# Designing a minibinder against a DUF4364 family protein

The target is a DUF4364 family protein from a Clostridiales bacterium.

Target sequence: MINRDTEELAENKLLLLYILSEAGTPLSKNQVTQVVLENNLMNYFSMQQFLAELVQKGLVVCYEDMGRHFYRIHHRGSEVLSLFLIRIPDTLKKDLKQYLTDKGMIMKRENSVQSSYLAESSGTYSVYLKLTPEDGASFEMKVPIASEKNAKKICAYWNEKAPDLCREIVRLLEEQDVH

Starting binder: MEDRDERYEDYFEDLEILIRFARLLKARLRRNDDDDEDIRLYFKVFIMILGGDDDEDDFDFFLRLPRQ

Co-folded model of the target and the binder:
């Protein structure tokens, strides 16, 4: 006989599949956490455990990009979701769909801008900056910086202004006279 | 030695079978939605796919359900 606790575990994992399917973009662990906690779906520890189990079962893909873990539904997970979608209450599906629509542009923007820095044996810092727009080619830079203070400042400024900075760089390169 | 975790390999094979069976059950329910046994099996397959994470008898439980 299957008890209510087992049923709730299965339903919560199905909710995670639904969130990843409806998001329209891969989600970071922090973004999955935000969706789950702001909608009161499950606690953080359970969310992490269930997400790891879905990856282990091959229903969700986890990959790393510049030190962040991203999650997307695997096509096998989409099959499972489609088969059992009726287990999710219609009102909850509507609420989650609306939430993800409202947050979608912010989440896509957060995912497209990335920065990090690493200390080198020389005592300098390698700063990595990346902009990956949804519809275009990525912009990437690796810059040696002498101090950790400045490396941090550069990463913070990139996180705030990357699209503007990339646009300005291209404008300057296009407008220069070549002799 | 070929020391793979047999639970992962067995689970993966069971998952493929369970998904195929769930697909067949859904198709049967679409044609004959009053079949109580098919509704019961659908729910048990849902639990088997997503509900248990360490139950090595999940596949045997599914195959040994009484047919009444």
């Amino acid at each position: 006989m299957i008890n209510r606790d087992t049923e709730e575990l299965a339903e919560n994992k199905l909710l995670l599949l639904y969130i990843l399917s409806e998001a329209g973009t891969p989600l970071s662990k922090n973004q999955v956490t935000q969706v789950v906690l702001e909608n009161n779906l499950m606690n953080y520890f359970s969310m992490q455990q269930f997400l790891a189990e879905l990856v282990q079962k091959g229903l969700v893909v986890c990959y790393e990009d510049m030190g962040r873990h991203f999650y997307r539904i695997h096509h096998r997970g989409s099959e499972v979701l489609s088969l059992f979608l009726i287990r999710i209450p219609d009102t909850l599906k509507k609420d989650l769909k609306q939430y993800l629509t409202d947050k979608g542009m912010i989440m896509k923007r957060e995912n497209s801008v990335q920065s990090s820095y690493l200390a080198e044996s020389s005592g300098t810092y390698s700063v990595y900056l990346k902009l990956t727009p949804e519809d275009g080619a990525s912009f990437e830079m690796k810059v040696p910086i002498a101090s950790e203070k400045n490396a941090k400042k550069i990463c913070a400024y990139w996180n705030e202004k990357a699209p503007d900075l990339c646009r300005e760089i291209v404008r300057l390169l296009e407008e220069q006279d070549v002799h | 030695m070929e020391d793979r975790d047999e639970r992962y390999e067995d689970y993966f094979e069971d998952l493929e079978i369970l998904i195929r069976f769930a697909r067949l059950l859904k198709a049967r329910l679409r044609r004959n939605d009053d079949d109580d046994e098919d509704i019961r099996l659908y729910f048990k397959v849902f639990i088997m796919i997503l509900g248990g994470d360490d139950d090595e008898d999940d596949f045997d439980f599914f195959l040994r359900l009484p047919r009444q």

All structures and outcomes here are computed predictions, and none has been tested in the laboratory.

## The contact faces of binder helices 1 and 2

Problem: Binder Ala22 in helix 1 and Tyr42 in helix 2 both rest against target Phe84. What does Ala22→Gly/Tyr42→Leu do?

Solution: The variant scores far below the starting design, which remains the parent sequence, and has no reliable placement on the target. Glycine may loosen the helix and leucine may cover target Phe84 poorly, but the effects cannot be separated.

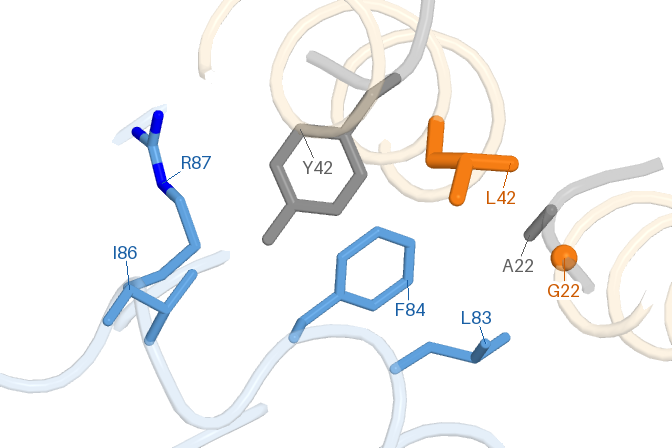
Tyr42→Leu and Ala22→Gly near target Leu83 and Phe84, with old side chains gray, new ones orange and target residues blue. The close-ups each come from a single predicted structure, whose polar contacts are dashed; the text follows the consensus of the predictions, so the two can differ.

Problem: Binder Tyr11, in helix 1, lies against target Lys57. How does Tyr11→Glu fare?

Solution: It is predicted to bind more tightly and becomes the parent sequence. Glu11 only grazes target Gln56, while binder Lys44 gains contact with target Ile2 and binder Phe12 leaves target Arg76. An acid may suit the nearby lysine, although no salt bridge appears.

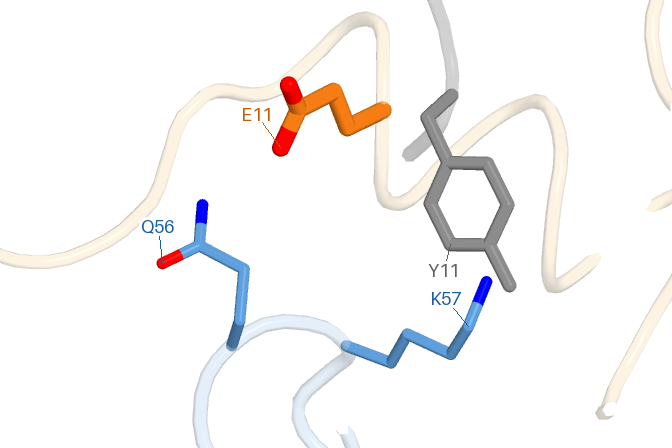
Tyr11→Glu beside target Gln56 and Lys57.

Problem: In binder helix 2, Ile47 touches target Ile2, Thr6 and Glu7. Binder Leu50 nestles among target Ala10, Leu14 and Val80, its backbone hydrogen-bonded to target Lys13. Binder Glu11 grazes target Gln56, and binder Asp55 has no lasting contact. What follows from Glu11→Asp/Ile47→Gln/Leu50→Val/Asp55→Glu?

Solution: The calculation strongly disfavors this variant and finds no dependable pose, so it is dropped. A polar residue at 47 and a shorter one at 50 plausibly erode hydrophobic packing.

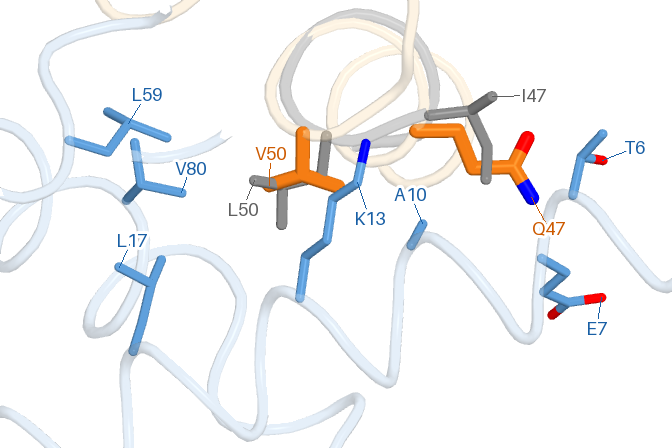
Leu50→Val and Ile47→Gln near target Thr6, Glu7, Ala10 and Val80.

Problem: Binder Leu50 occupies the pocket formed by target Ala10, Leu14 and Val80, while the binder's loop residue Asp54 has no stable partner. What about Leu50→Phe/Asp54→Glu?

Solution: Predicted binding is weaker, and the parent sequence stays. Phe50 keeps leucine's contacts and adds packing against target Lys13, Leu17, Leu54 and Leu59. More contact need not mean a better fit: the ring may crowd the pocket, though the loop substitution could also contribute.

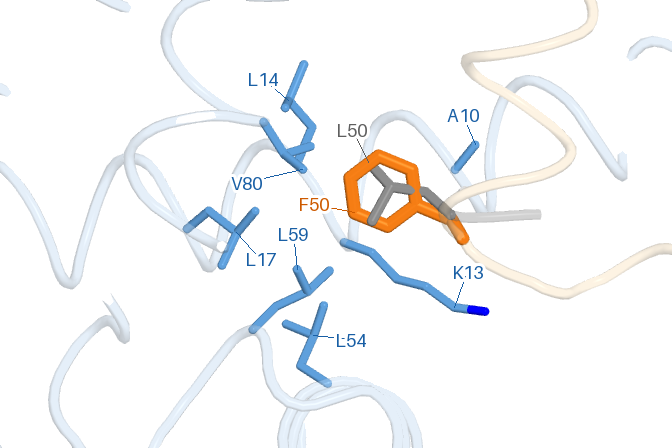
Leu50→Phe among target Ala10, Leu14, Leu17, Leu54, Leu59 and Val80.

Problem: Binder Lys26, in helix 1, lies on target Leu83 and hydrogen-bonds to the backbone of target Ser82. Binder Ala22 meets target Phe84, binder Ile47 meets target Ile2, Thr6 and Glu7, and binder Asp54 is unengaged. How does Ala22→Ser/Lys26→His/Ile47→Phe/Asp54→His compare?

Solution: By the model, it is far less likely to bind, and it is discarded. No credible complex emerges. Disturbing both contact helices at once may be responsible.

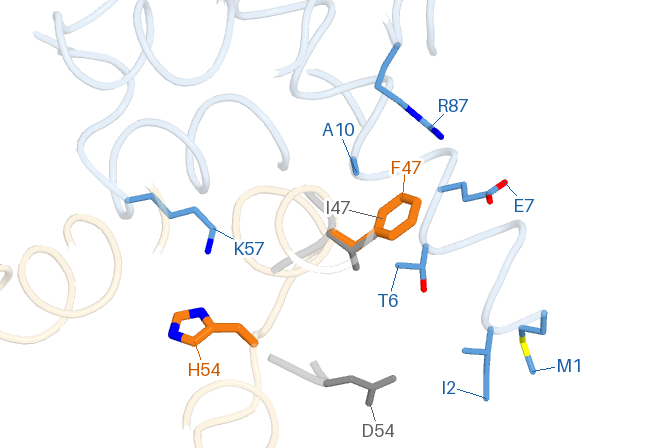
Ile47→Phe and Asp54→His with target Ile2, Thr6, Glu7 and Lys57.

Problem: Binder Phe46, in helix 2, sits among target Ala10, Glu11, Leu14, Phe84 and Arg87. Binder Leu15, in helix 1, touches target Arg76. Binder Glu11 grazes target Gln56, and binder Gly51 skims target Thr6, Ala10 and Lys13. What is the effect of Glu11→Lys/Leu15→Pro/Phe46→Leu/Gly51→Asp?

Solution: The combination is predicted to be highly deleterious and is not kept. Leu46 retains only target Leu14 and Phe84. On the binder, Lys11 has no stable contact, Pro15 and Asp51 touch only lightly, and Phe43 shifts from target Ile2 and Glu7 to target Phe84, which binder Ile49 leaves. Leucine probably underfills the site, and proline may distort helix 1.

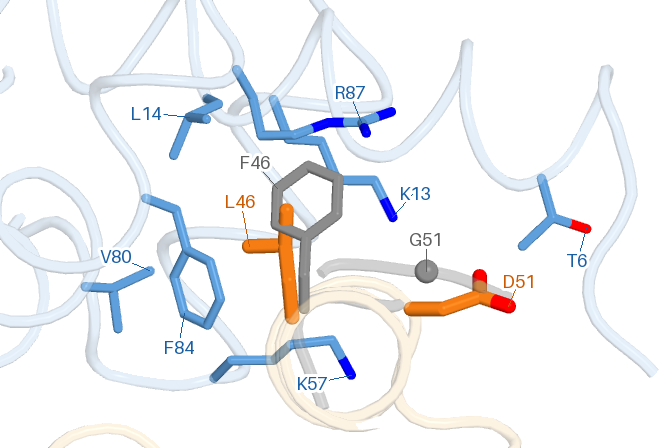
Phe46→Leu and Gly51→Asp near target Thr6, Lys13, Leu14 and Phe84.

## Target Phe84 and the neighboring surface

Problem: Binder Ala22 and Tyr42 flank target Phe84, with the tyrosine also hydrogen-bonding to the backbone of target Leu83. Binder Phe12, in helix 1, covers target Gly58, and binder Leu50 fills its pocket. Where does Phe12→Leu/Ala22→Gly/Tyr42→Thr/Leu50→Val land?

Solution: It scores far below the parent sequence and is set aside, with its pose uncertain. Every substitution shrinks a side chain, so lost packing is a reasonable guess.

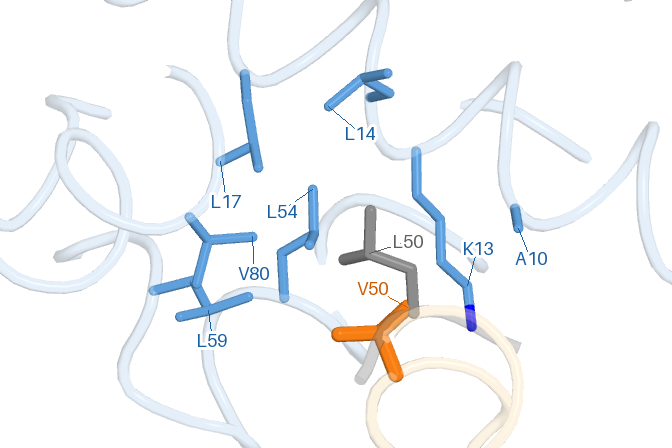
Leu50→Val among target Ala10, Lys13, Leu14 and Val80.

Problem: Binder Phe12 and Tyr42 have those same contacts, and binder Val45, in helix 2, brushes target Phe84. What happens with Phe12→Leu/Tyr42→Lys/Val45→Ala/Asp60→Arg, where Asp60 is a noncontacting residue in helix 3?

Solution: Much weaker binding is predicted, so the parent sequence stands. The model cannot place the variant with confidence. A charged lysine may be a poor neighbor for target Phe84, although it is not tested alone.

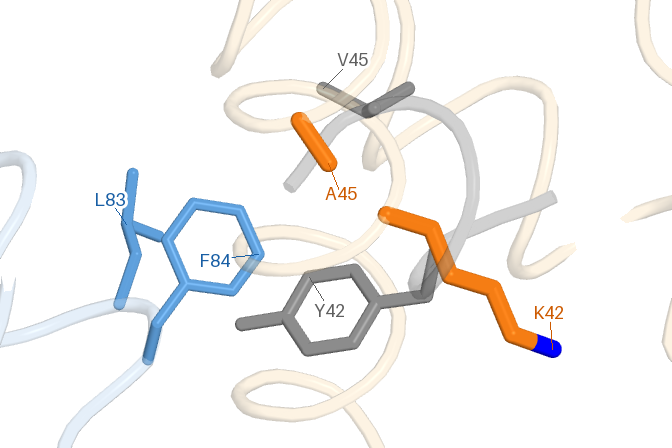
Tyr42→Lys and Val45→Ala near target Leu83 and Phe84, with the variant overlaid on the earlier design's pose.

Problem: Binder Phe12 still covers target Gly58, and binder Tyr42 still engages target Leu83 and Phe84. How does Phe12→Leu/Tyr42→Phe fare?

Solution: The calculation favors it, and both substitutions carry forward. Phe42 gives up the hydrogen bond but stays against target Phe84, while Leu12 lightly touches target Lys57, Gly58 and Arg76. The ring at 42 seems to matter more than the hydroxyl, though either substitution could supply the gain. Leu12 also appears in two rejected variants, so a poor combination does not condemn each of its parts.

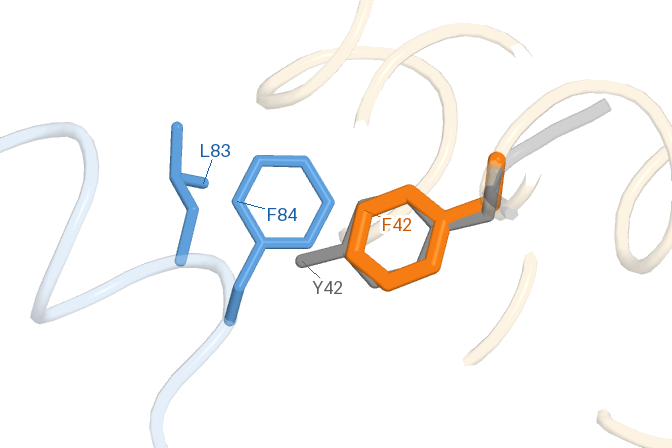
Tyr42→Phe beside target Leu83 and Phe84.

Problem: In helix 1, binder Ile19 contacts target Glu79 and Val80, binder Ala22 meets target Phe84, and binder Lys26 hydrogen-bonds to the target backbone at Ser82 and Leu83. Binder Phe46 fills the site around target Leu14 and Phe84. What does Ile19→Lys/Ala22→Phe/Lys26→Asn/Phe46→Lys do?

Solution: Binding becomes far less likely by the model, and the variant is dropped. No trustworthy pose remains. The lysines would probably bury charge against nonpolar surface, and a ring may not fit at 22.

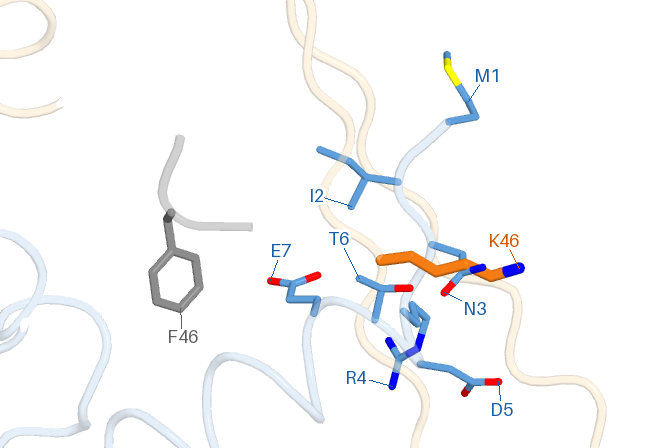
Phe46→Lys with target residues Met1 to Glu7, the variant overlaid on the earlier design's pose.

## The target's N-terminal segment and the interface rim

Problem: Binder Glu11 grazes target Gln56, and binder Gly51, in helix 2, skims target Thr6, Ala10, Lys13 and Lys57. What comes of Glu11→His/Gly51→His?

Solution: The pair is predicted to be about neutral and is not adopted. His11 lies against target Lys57 and hydrogen-bonds to its backbone, and His51 reaches target Thr6. However, binder Glu16 loses its salt bridge to target Arg76, which may offset those gains.

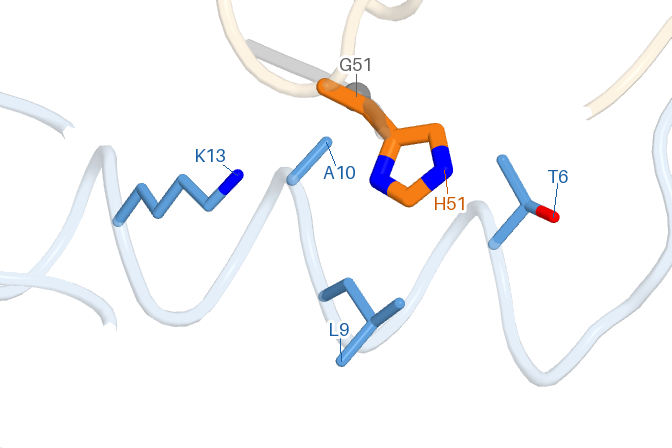
Gly51→His near target Thr6, Leu9, Ala10 and Lys13.

Problem: Binder Ile47 rests on target Ile2, Thr6 and Glu7. How does Ile47→His compare?

Solution: It is predicted to bind more weakly, so isoleucine stays. His47 keeps target Thr6 and Glu7 but loses target Ile2. Binder Phe43 and Lys44 also let go of that residue, and Phe43 loses target Glu7. An aliphatic side chain at 47 appears to help hold the target's N-terminus.

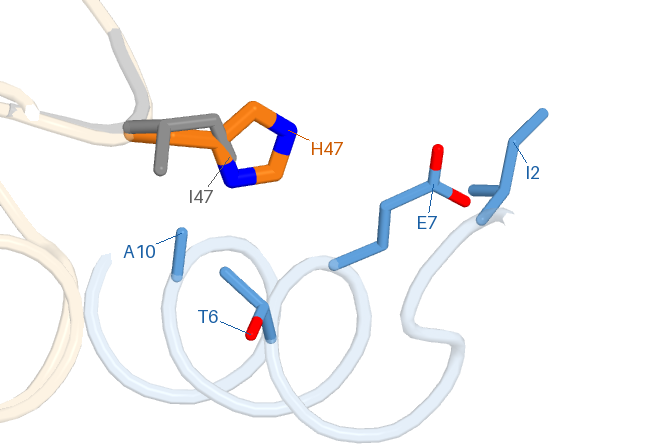
Ile47→His beside target Ile2, Thr6, Glu7 and Ala10.

Problem: Binder Lys26 lies on target Leu83 and hydrogen-bonds to the backbone there and at target Ser82. In binder helix 2, Glu37 has no lasting contact, Gly51 skims the surface, and Phe43 touches target Ile2, Glu7 and Arg87. What about Lys26→Phe/Glu37→Leu/Phe43→Ala/Gly51→His?

Solution: This variant scores above the parent sequence and replaces it. Phe26 lies on target Leu83 without the hydrogen bonds, and His51 meets target Thr6. Leu37 stays unengaged, Ala43 only brushes target Ile2 and Arg87, and binder Lys44 loses target Ile2. Nonpolar packing at 26 may help, but no substitution can be credited alone.

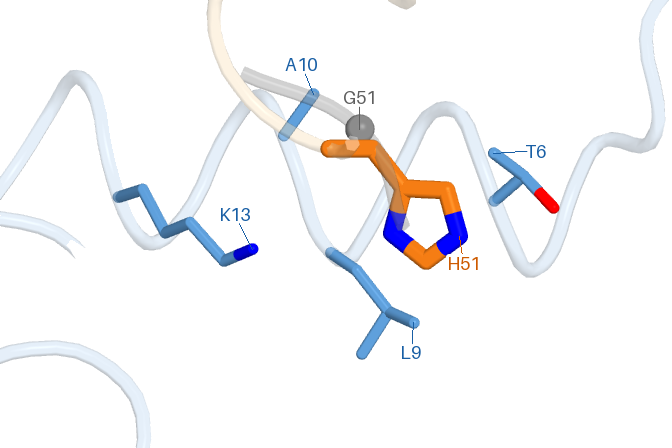
Gly51→His with target Thr6, Leu9, Ala10 and Lys13.

Problem: Binder Ile49, in helix 2, spans target Val80 and Phe84. Binder Phe42 also meets target Phe84, binder His51 meets target Thr6, and binder Tyr8, in helix 1, grazes target Gln56 and Gly58. What follows from Tyr8→Ser/Phe42→Met/Ile49→Trp/His51→Asn?

Solution: The calculation heavily disfavors the variant, leaving the parent sequence unchanged. There is no reliable pose to inspect. Tryptophan may be too bulky at 49, and losing the ring at 42 may add to the cost.

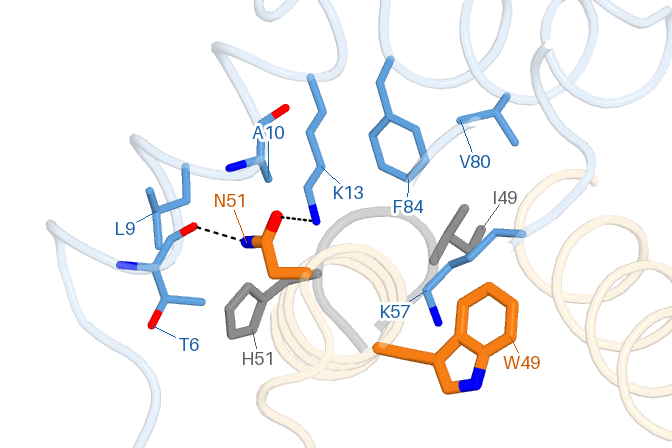
His51→Asn and Ile49→Trp near target Thr6, Val80 and Phe84.

## The binder's helix 3 and N-terminus

Problem: Binder Phe62, in helix 3, makes no persistent contact with the target. What does Phe62→Met do?

Solution: It scores about level with the parent sequence and is not retained. Met62 is likewise unengaged, which probably explains the result.

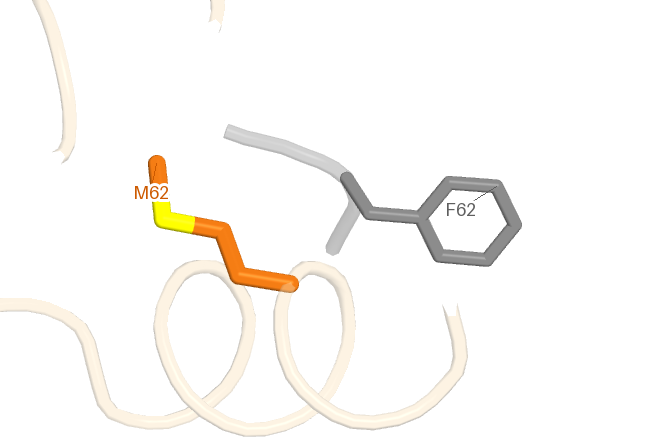
Phe62→Met, with the old binder overlaid on the new pose and no target residue near enough to draw.

Problem: Binder Met1 sits in a terminal loop without a stable target partner. How does Met1→Gly fare?

Solution: Predicted binding is essentially unchanged, and methionine stays. Gly1 finds no partner either, suggesting that this position contributes little.

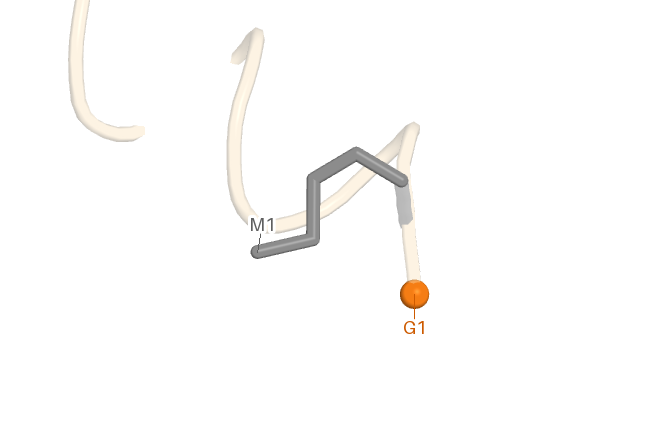
Met1→Gly, with the old binder overlaid on the new pose and no target residue within drawing range.

## The whole interface

The best design carries Tyr11→Glu/Phe12→Leu/Lys26→Phe/Glu37→Leu/Tyr42→Phe/Phe43→Ala/Gly51→His. It scores far above the starting design, and its interface is predicted with confidence.

Final binder: MEDRDERYEDELEDLEILIRFARLLFARLRRNDDDDLDIRLFAKVFIMILHGDDDEDDFDFFLRLPRQ

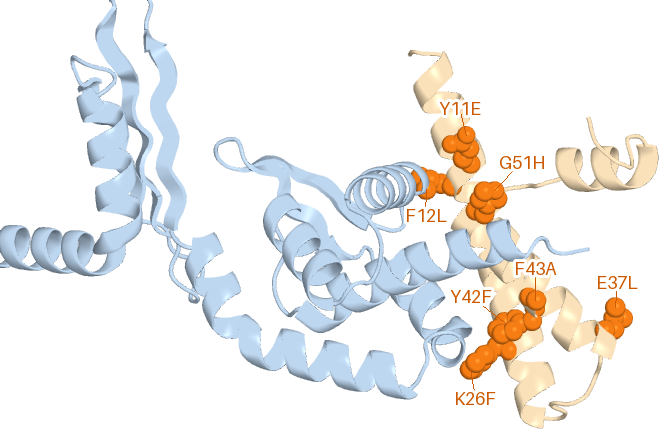
The final complex, with the target pale blue, the binder pale orange and side chains that differ from the start as orange spheres.

The predictions favor a hydrophobic face on binder helix 2, sized to fit target Ala10, Leu14, Val80 and Phe84. That means phenylalanine at binder positions 42 and 46, isoleucine at 49 and leucine at 50. Isoleucine at 47 extends this face to target Ile2.

Binder helix 1 adds Ile19 against target Val80, a small Ala22 against target Phe84, Phe26 against target Leu83 and Leu15 against target Leu59. Its acidic Glu16 pairs with target Arg76, and its basic Arg23 with target Glu79, although neither is varied here. At the rim, glutamate is favored over tyrosine at binder position 11, and the model accepts histidine at 51 and alanine at 43.

The predictions argue against histidine at binder position 47. They also disfavor variants with nonaromatic residues at 42 or 46, lysine on the hydrophobic face, valine or phenylalanine at 50, tryptophan at 49, proline within helix 1, or replacements for Ala22. Those warnings come from combined substitutions, so each is less certain on its own.